Interviewer: What is the target, and where does the binder sit?

Designer: It is an excisionase from Streptomyces. A 91-residue minibinder covers its N-terminal stretch, a nearby loop and adjoining helices. All structures here, and all verdicts on binding, are computed rather than measured.

Interviewer: The target sequence is: MAVPIPESLAVPSVLVSIDEAHGLLRGTPYEPSKSTIRRWIPRHGMFVRRIDGCDYVGMDELVTAHREETAARLRAAARKRERSKS

The binder starts as: EEEKKEAEILINELAQAKNPEELLEALEEFYKFLKKLAKEKKGGKGIDKKEFDATWKYLKNVEKITNPRQQKIMLAVLYDILVLMLEFLLQ

Predicted complex (target, then binder):
Amino acid sequence: MAVPIPESLAVPSVLVSIDEAHGLLRGTPYEPSKSTIRRWIPRHGMFVRRIDGCDYVGMDELVTAHREETAARLRAAARKRERSKS
Amino acid sequence: EEEKKEAEILINELAQAKNPEELLEALEEFYKFLKKLAKEKKGGKGIDKKEFDATWKYLKNVEKITNPRQQKIMLAVLYDILVLMLEFLLQ
């Protein structure tokens, strides 16, 4: 089932620092570290802008990467549970 | 089956939410539905209790956010988590 994103939840293309990105995702089921977020950059082809010595990423790209990473983690956990049943 | 129809109703209610408060109420109902659905899938596929507990905590954190831009982004994150859980449970 493909579920559309309500327009009220459309994420704008605005820049956030890596620190801010980490803070937005703190407490999620598979909470990423700052190092993990940095690894998402090449993995998901994220645009990076360096401003005054700090790295920034697009907020829309951050949310998309998080969704994809969470999906992968849920599938991996399910595969481990299936193997344990036998 | 009936579970898919219930999910579609909840998603339509999410689409009708006009402000963050209505959206949070709809997302909380969605969370409760997913938790009930996961219990009904006993012995088959399960999302760990840890994943539900973390998602509930995140939902409560979003309720406390006063910055509208930050809250909107966190709502989008929460929505994605719940939709992924739904898709996983309905497969």

With that as the working design, how do T55Q and A76V affect recognition?

Designer: Predicted recognition suffers. V76, on binder helix 5, reaches target L9 and V63, which alanine does not hold, while position 55 still only grazes target P29. Binder Y58 loses its hydrogen bond to the backbone of target L24, so the added bulk may shift the fit.

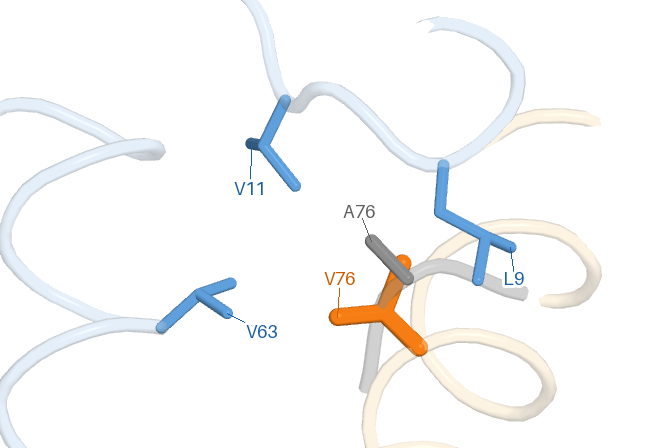
A76V beside target L9, V11 and V63, with the old side chain gray, the new one orange and target residues blue. Throughout, dashed lines are the polar contacts of just the one model drawn; the discussion ignores those that don't recur across predictions.

Interviewer: True or false: R69Q with E87D makes a weaker binder.

Designer: False; modelled binding barely shifts. Position 69 stays peripheral, and the shorter D87 loses the salt bridge to target R67, suggesting that bridge is dispensable.

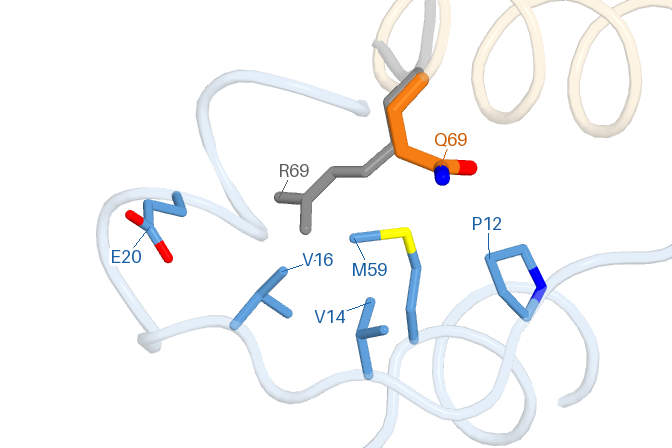
R69Q near target P12, V14 and M59.

Interviewer: Would the L23A, Y58F variant be a stronger or weaker candidate?

Designer: Weaker, the prediction says. A23, on helix 2, gives up leucine's contact with target L9. F58, on helix 4, still lies against target G27 and T28 but lacks the hydroxyl that bonds to L24. Either loss could be responsible.

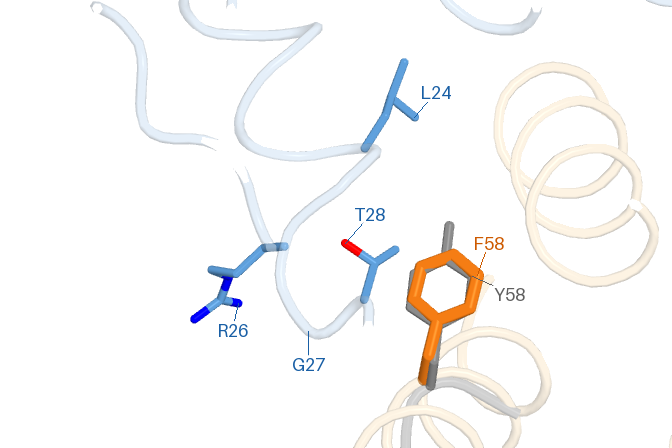
Y58F with target L24, R26, G27 and T28.

Interviewer: Do Y58I and V83A give the target a stronger partner than the working design?

Designer: No, a weaker one is expected. I58 meets target P29, abandoning tyrosine's hydrogen bond and its contacts along R26 to T28. A83 retains valine's contact with target V3, so I suspect position 58 more.

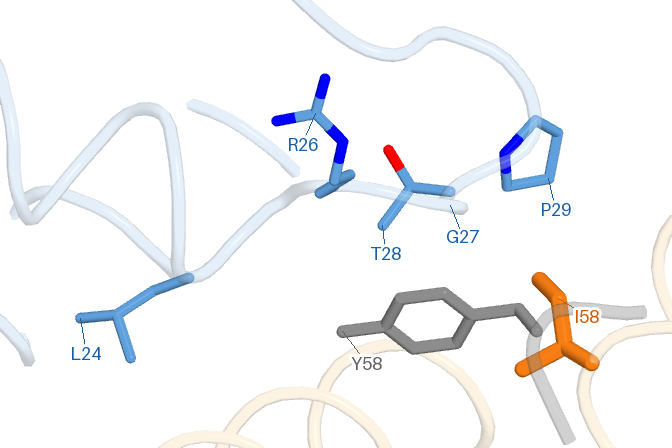
Y58I with target L24 and R26 through P29.

Interviewer: What do E51K and D80T do to recognition?

Designer: It suffers in the model. K51 still rests against target Y30 but loses glutamate's hydrogen bond to it and the salt bridge to R81. T80 touches target R67 without aspartate's charge pairing. A lysine near target R81 may also be repelled.

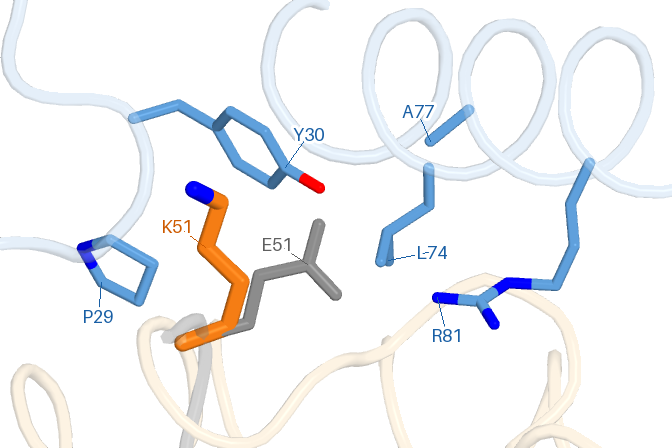
E51K near target P29, Y30 and R81.

Interviewer: True or false: G46L with E51V weakens binding.

Designer: False, predicted binding strengthens, and this becomes the working design. On helix 3, glycine's backbone hydrogen bond to target R81 gives way to leucine packing against A78, R81 and E82, while binder K45 picks up a backbone bond to R81. On helix 4, V51 trades glutamate's polar contacts for packing against target P29, Y30 and L74. Added nonpolar contact plausibly outweighs the lost bridge, though neither mutation is isolated.

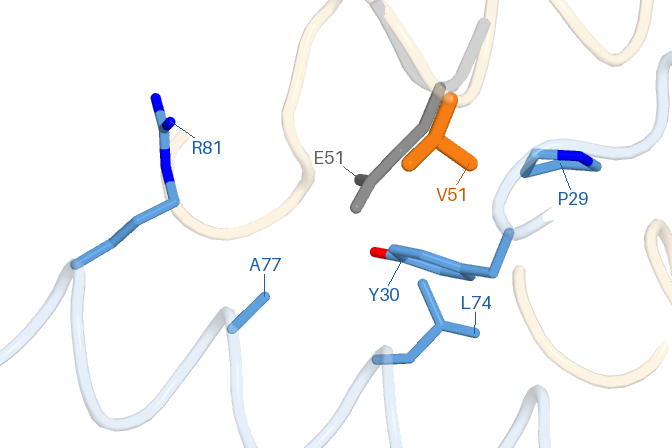
E51V among target P29, Y30, L74 and R81.

Interviewer: Is the candidate stronger or weaker with L14S and L75F added?

Designer: Neither; it is modelled as equivalent. Before and after, both positions only skim the target's N-terminal stretch, which may explain their tolerance.

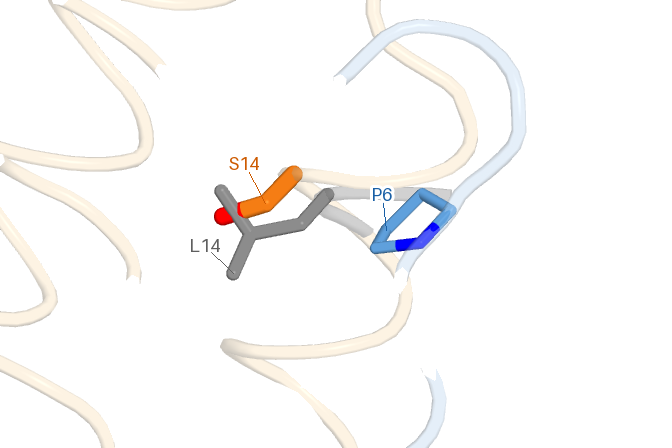
L14S beside target P6.

Interviewer: Could you check whether Y58E with V83R makes a stronger partner?

Designer: No, a far weaker one is predicted. E58 keeps contact with target G27 but loses T28 and the L24 hydrogen bond. R83 hardly reaches target V3, a nonpolar neighbour that probably suits valine better. Binder D48 also loses its salt bridge to target R81.

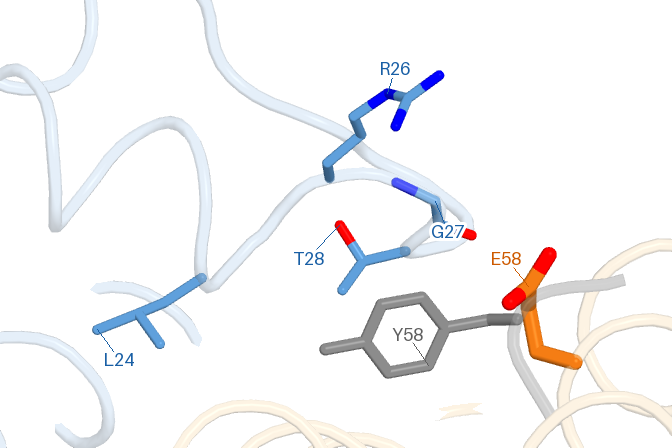
Y58E with target L24, G27 and T28.

Interviewer: Help me understand how I11M and Y58D affect recognition.

Designer: Computed recognition suffers badly. M11 preserves isoleucine's contact with target V3, whereas D58 loses the L24 bond and merely brushes G27 and T28. A short, charged side chain seems a poor substitute for a ring lying along this loop.

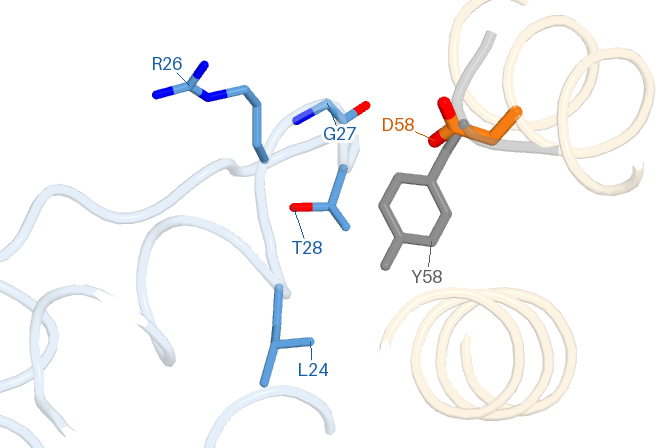
Y58D with target L24, G27 and T28.

Interviewer: True or false: D48S plus R69K makes a weaker binder.

Designer: False; expected binding hardly moves. S48, in a binder loop, surrenders the salt bridge to target R81, while K69 settles against target M59, which arginine only grazes. The effects may be small or may cancel.

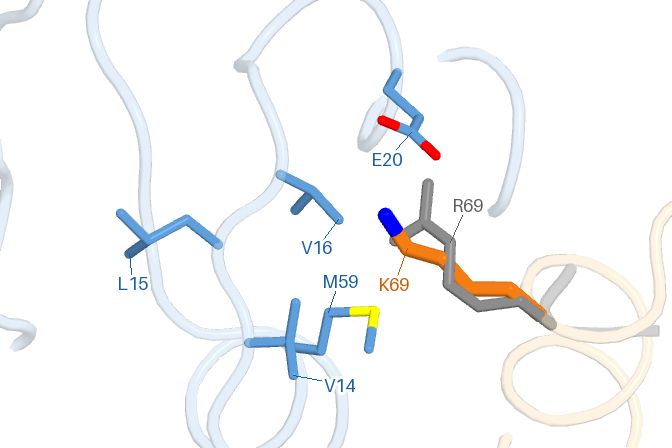
R69K near target V14, E20 and M59.

Interviewer: Would L14I with K72I be stronger or weaker?

Designer: Neither, by prediction. Position 14 remains marginal. I72 rests on target L9, replacing lysine's faint contacts with S8 and A10, but that nonpolar contact brings no evident gain.

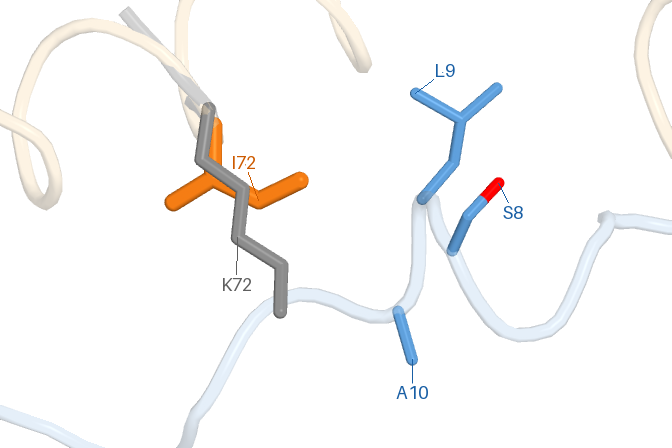
K72I beside target S8, L9 and A10.

Interviewer: Do I73V and L84N give the target a stronger partner?

Designer: Yes, a stronger one is predicted, and both helix 5 mutations join the working design. The smaller V73 keeps target L24 and M59. N84 keeps leucine's contacts with target T70 and A71 and hydrogen-bonds to the R67 backbone. That bond may help, but neighbours rearrange too: binder I47 replaces V51 against target L74, and binder F88 gains target R75.

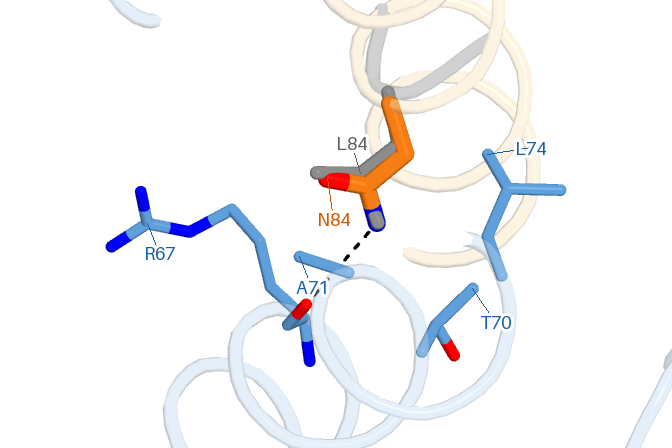
L84N with target R67, T70, A71 and L74.

Interviewer: How does recognition respond to K60Q and N61Q?

Designer: It looks essentially the same in the model. Neither original residue holds a lasting target contact, nor does Q60. Q61 gains a hydrogen bond to the backbone of target R26, perhaps little better than one to water.

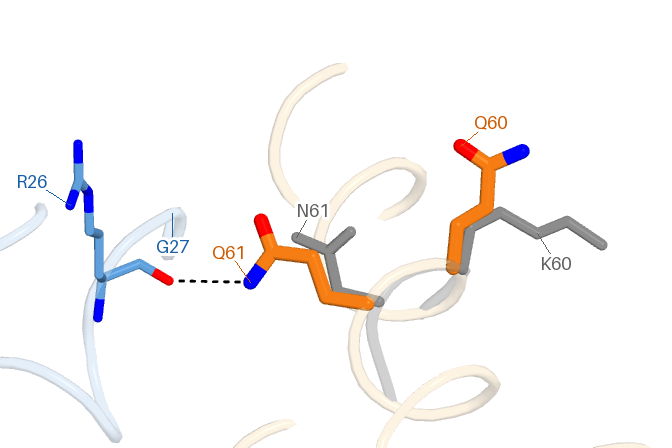
N61Q and K60Q with target R26 and G27.

Interviewer: True or false: L46F with R69Y weakens binding.

Designer: True, computed binding weakens. F46 keeps leucine's contacts with target A78 and E82 and adds R81, while binder D48 stops packing against that arginine. Y69 lets go of target M59. These contacts don't settle which mutation is responsible.

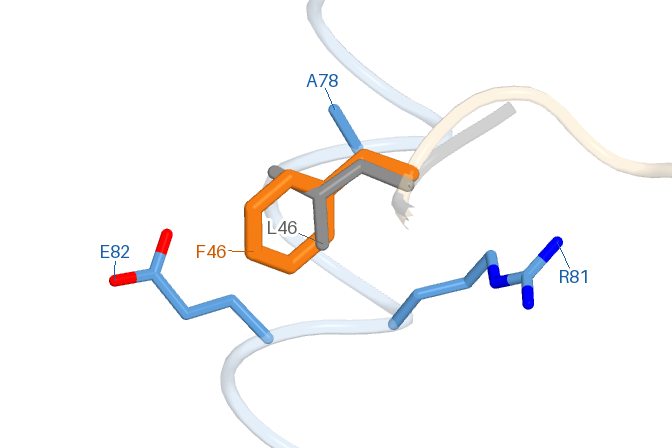
L46F against target A78, R81 and E82.

Interviewer: Is the E87Q, Q91M variant a stronger or weaker candidate?

Designer: Neither; the prediction is equivalent. Q87 turns glutamate's glancing contacts into a hydrogen bond with the backbone of target M1, and position 91 still just brushes target R75. Contacts at chain ends may be too mobile to matter much.

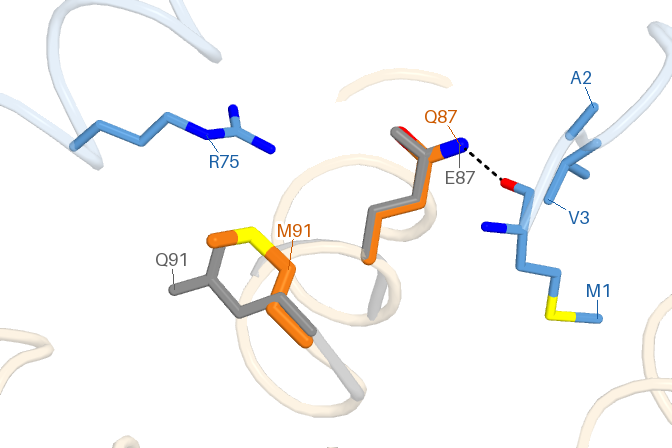
E87Q and Q91M with target M1, A2, V3 and R75.

Interviewer: Would I81E with N84F make a stronger partner than the working design?

Designer: No, a much weaker one in the model. E81 loses target T28 and puts a charge against P29 and H66, where isoleucine offers a nonpolar surface. F84 reaches target L74 and R75 but forfeits T70 and the R67 backbone bond. Burying a charge and losing that bond could both cost.

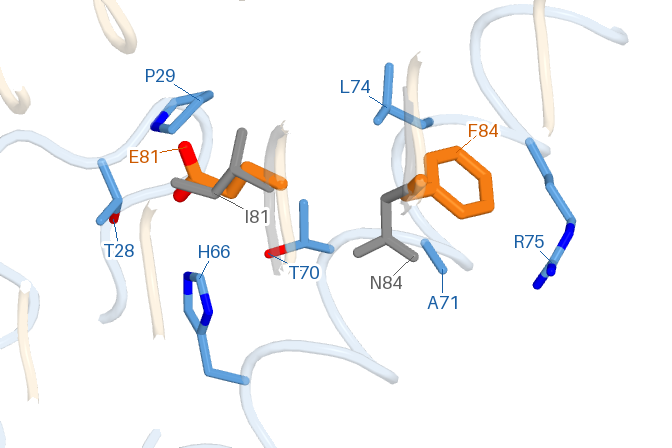
N84F and I81E with target T28, P29, H66, A71, L74 and R75.

Interviewer: What effect do M74R and D80F have on recognition?

Designer: Predicted recognition is essentially unchanged. R74 meets target L24 more fully than methionine does, and F80 keeps target R67 while adding I5 and V63. Losses may offset this: binder Q70 leaves target L24, and binder N84 leaves target T70.

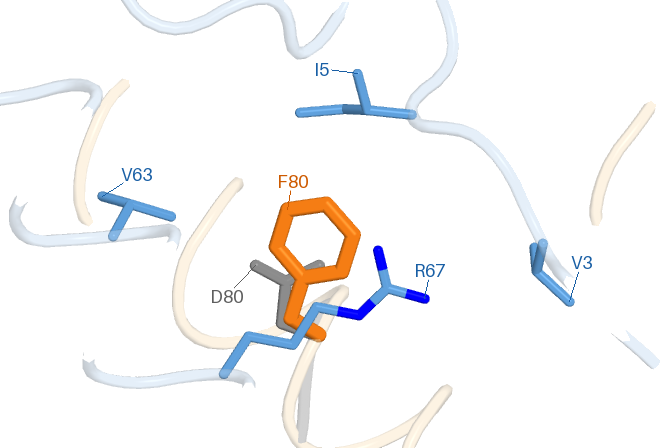
D80F among target V3, I5, V63 and R67.

Interviewer: Which design comes out best overall?

Designer: The one carrying G46L, E51V, I73V and L84N. It is predicted to bind better than the start, with a confidently modelled interface.

Its sequence is: EEEKKEAEILINELAQAKNPEELLEALEEFYKFLKKLAKEKKGGKLIDKKVFDATWKYLKNVEKITNPRQQKVMLAVLYDILVNMLEFLLQ

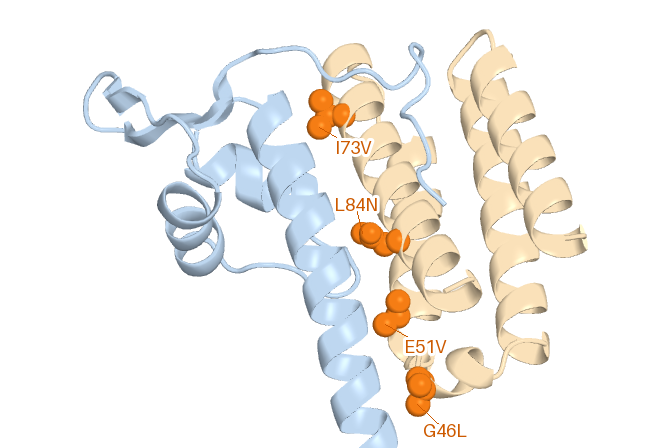
The whole final complex, target pale blue and binder pale orange, with side chains that differ from the start as orange spheres.

Interviewer: What does this target want from a binder?

Designer: The predictions favor a largely nonpolar face on helix 5: V73 against target L24 and M59, V77 against L25, I81 against T28, P29 and H66, and V83 against V3. Binder Y79 and F88 also make broad contacts, though they, like V77, are never varied. Aliphatic side chains at binder 46 and 51 are favored as a pair, as is V73 with N84.

They also favor neutral side chains that both pack and hydrogen-bond to the target backbone, namely Y58 and N84. Every variant replacing Y58 fares worse, especially with an acidic residue, although each carries a second mutation. With that same caveat, the predictions argue against charge at binder 81 or 83 and lysine at 51. Salt bridges from binder 48 and 87 appear optional, and extra contacts at the rim bring little predicted benefit.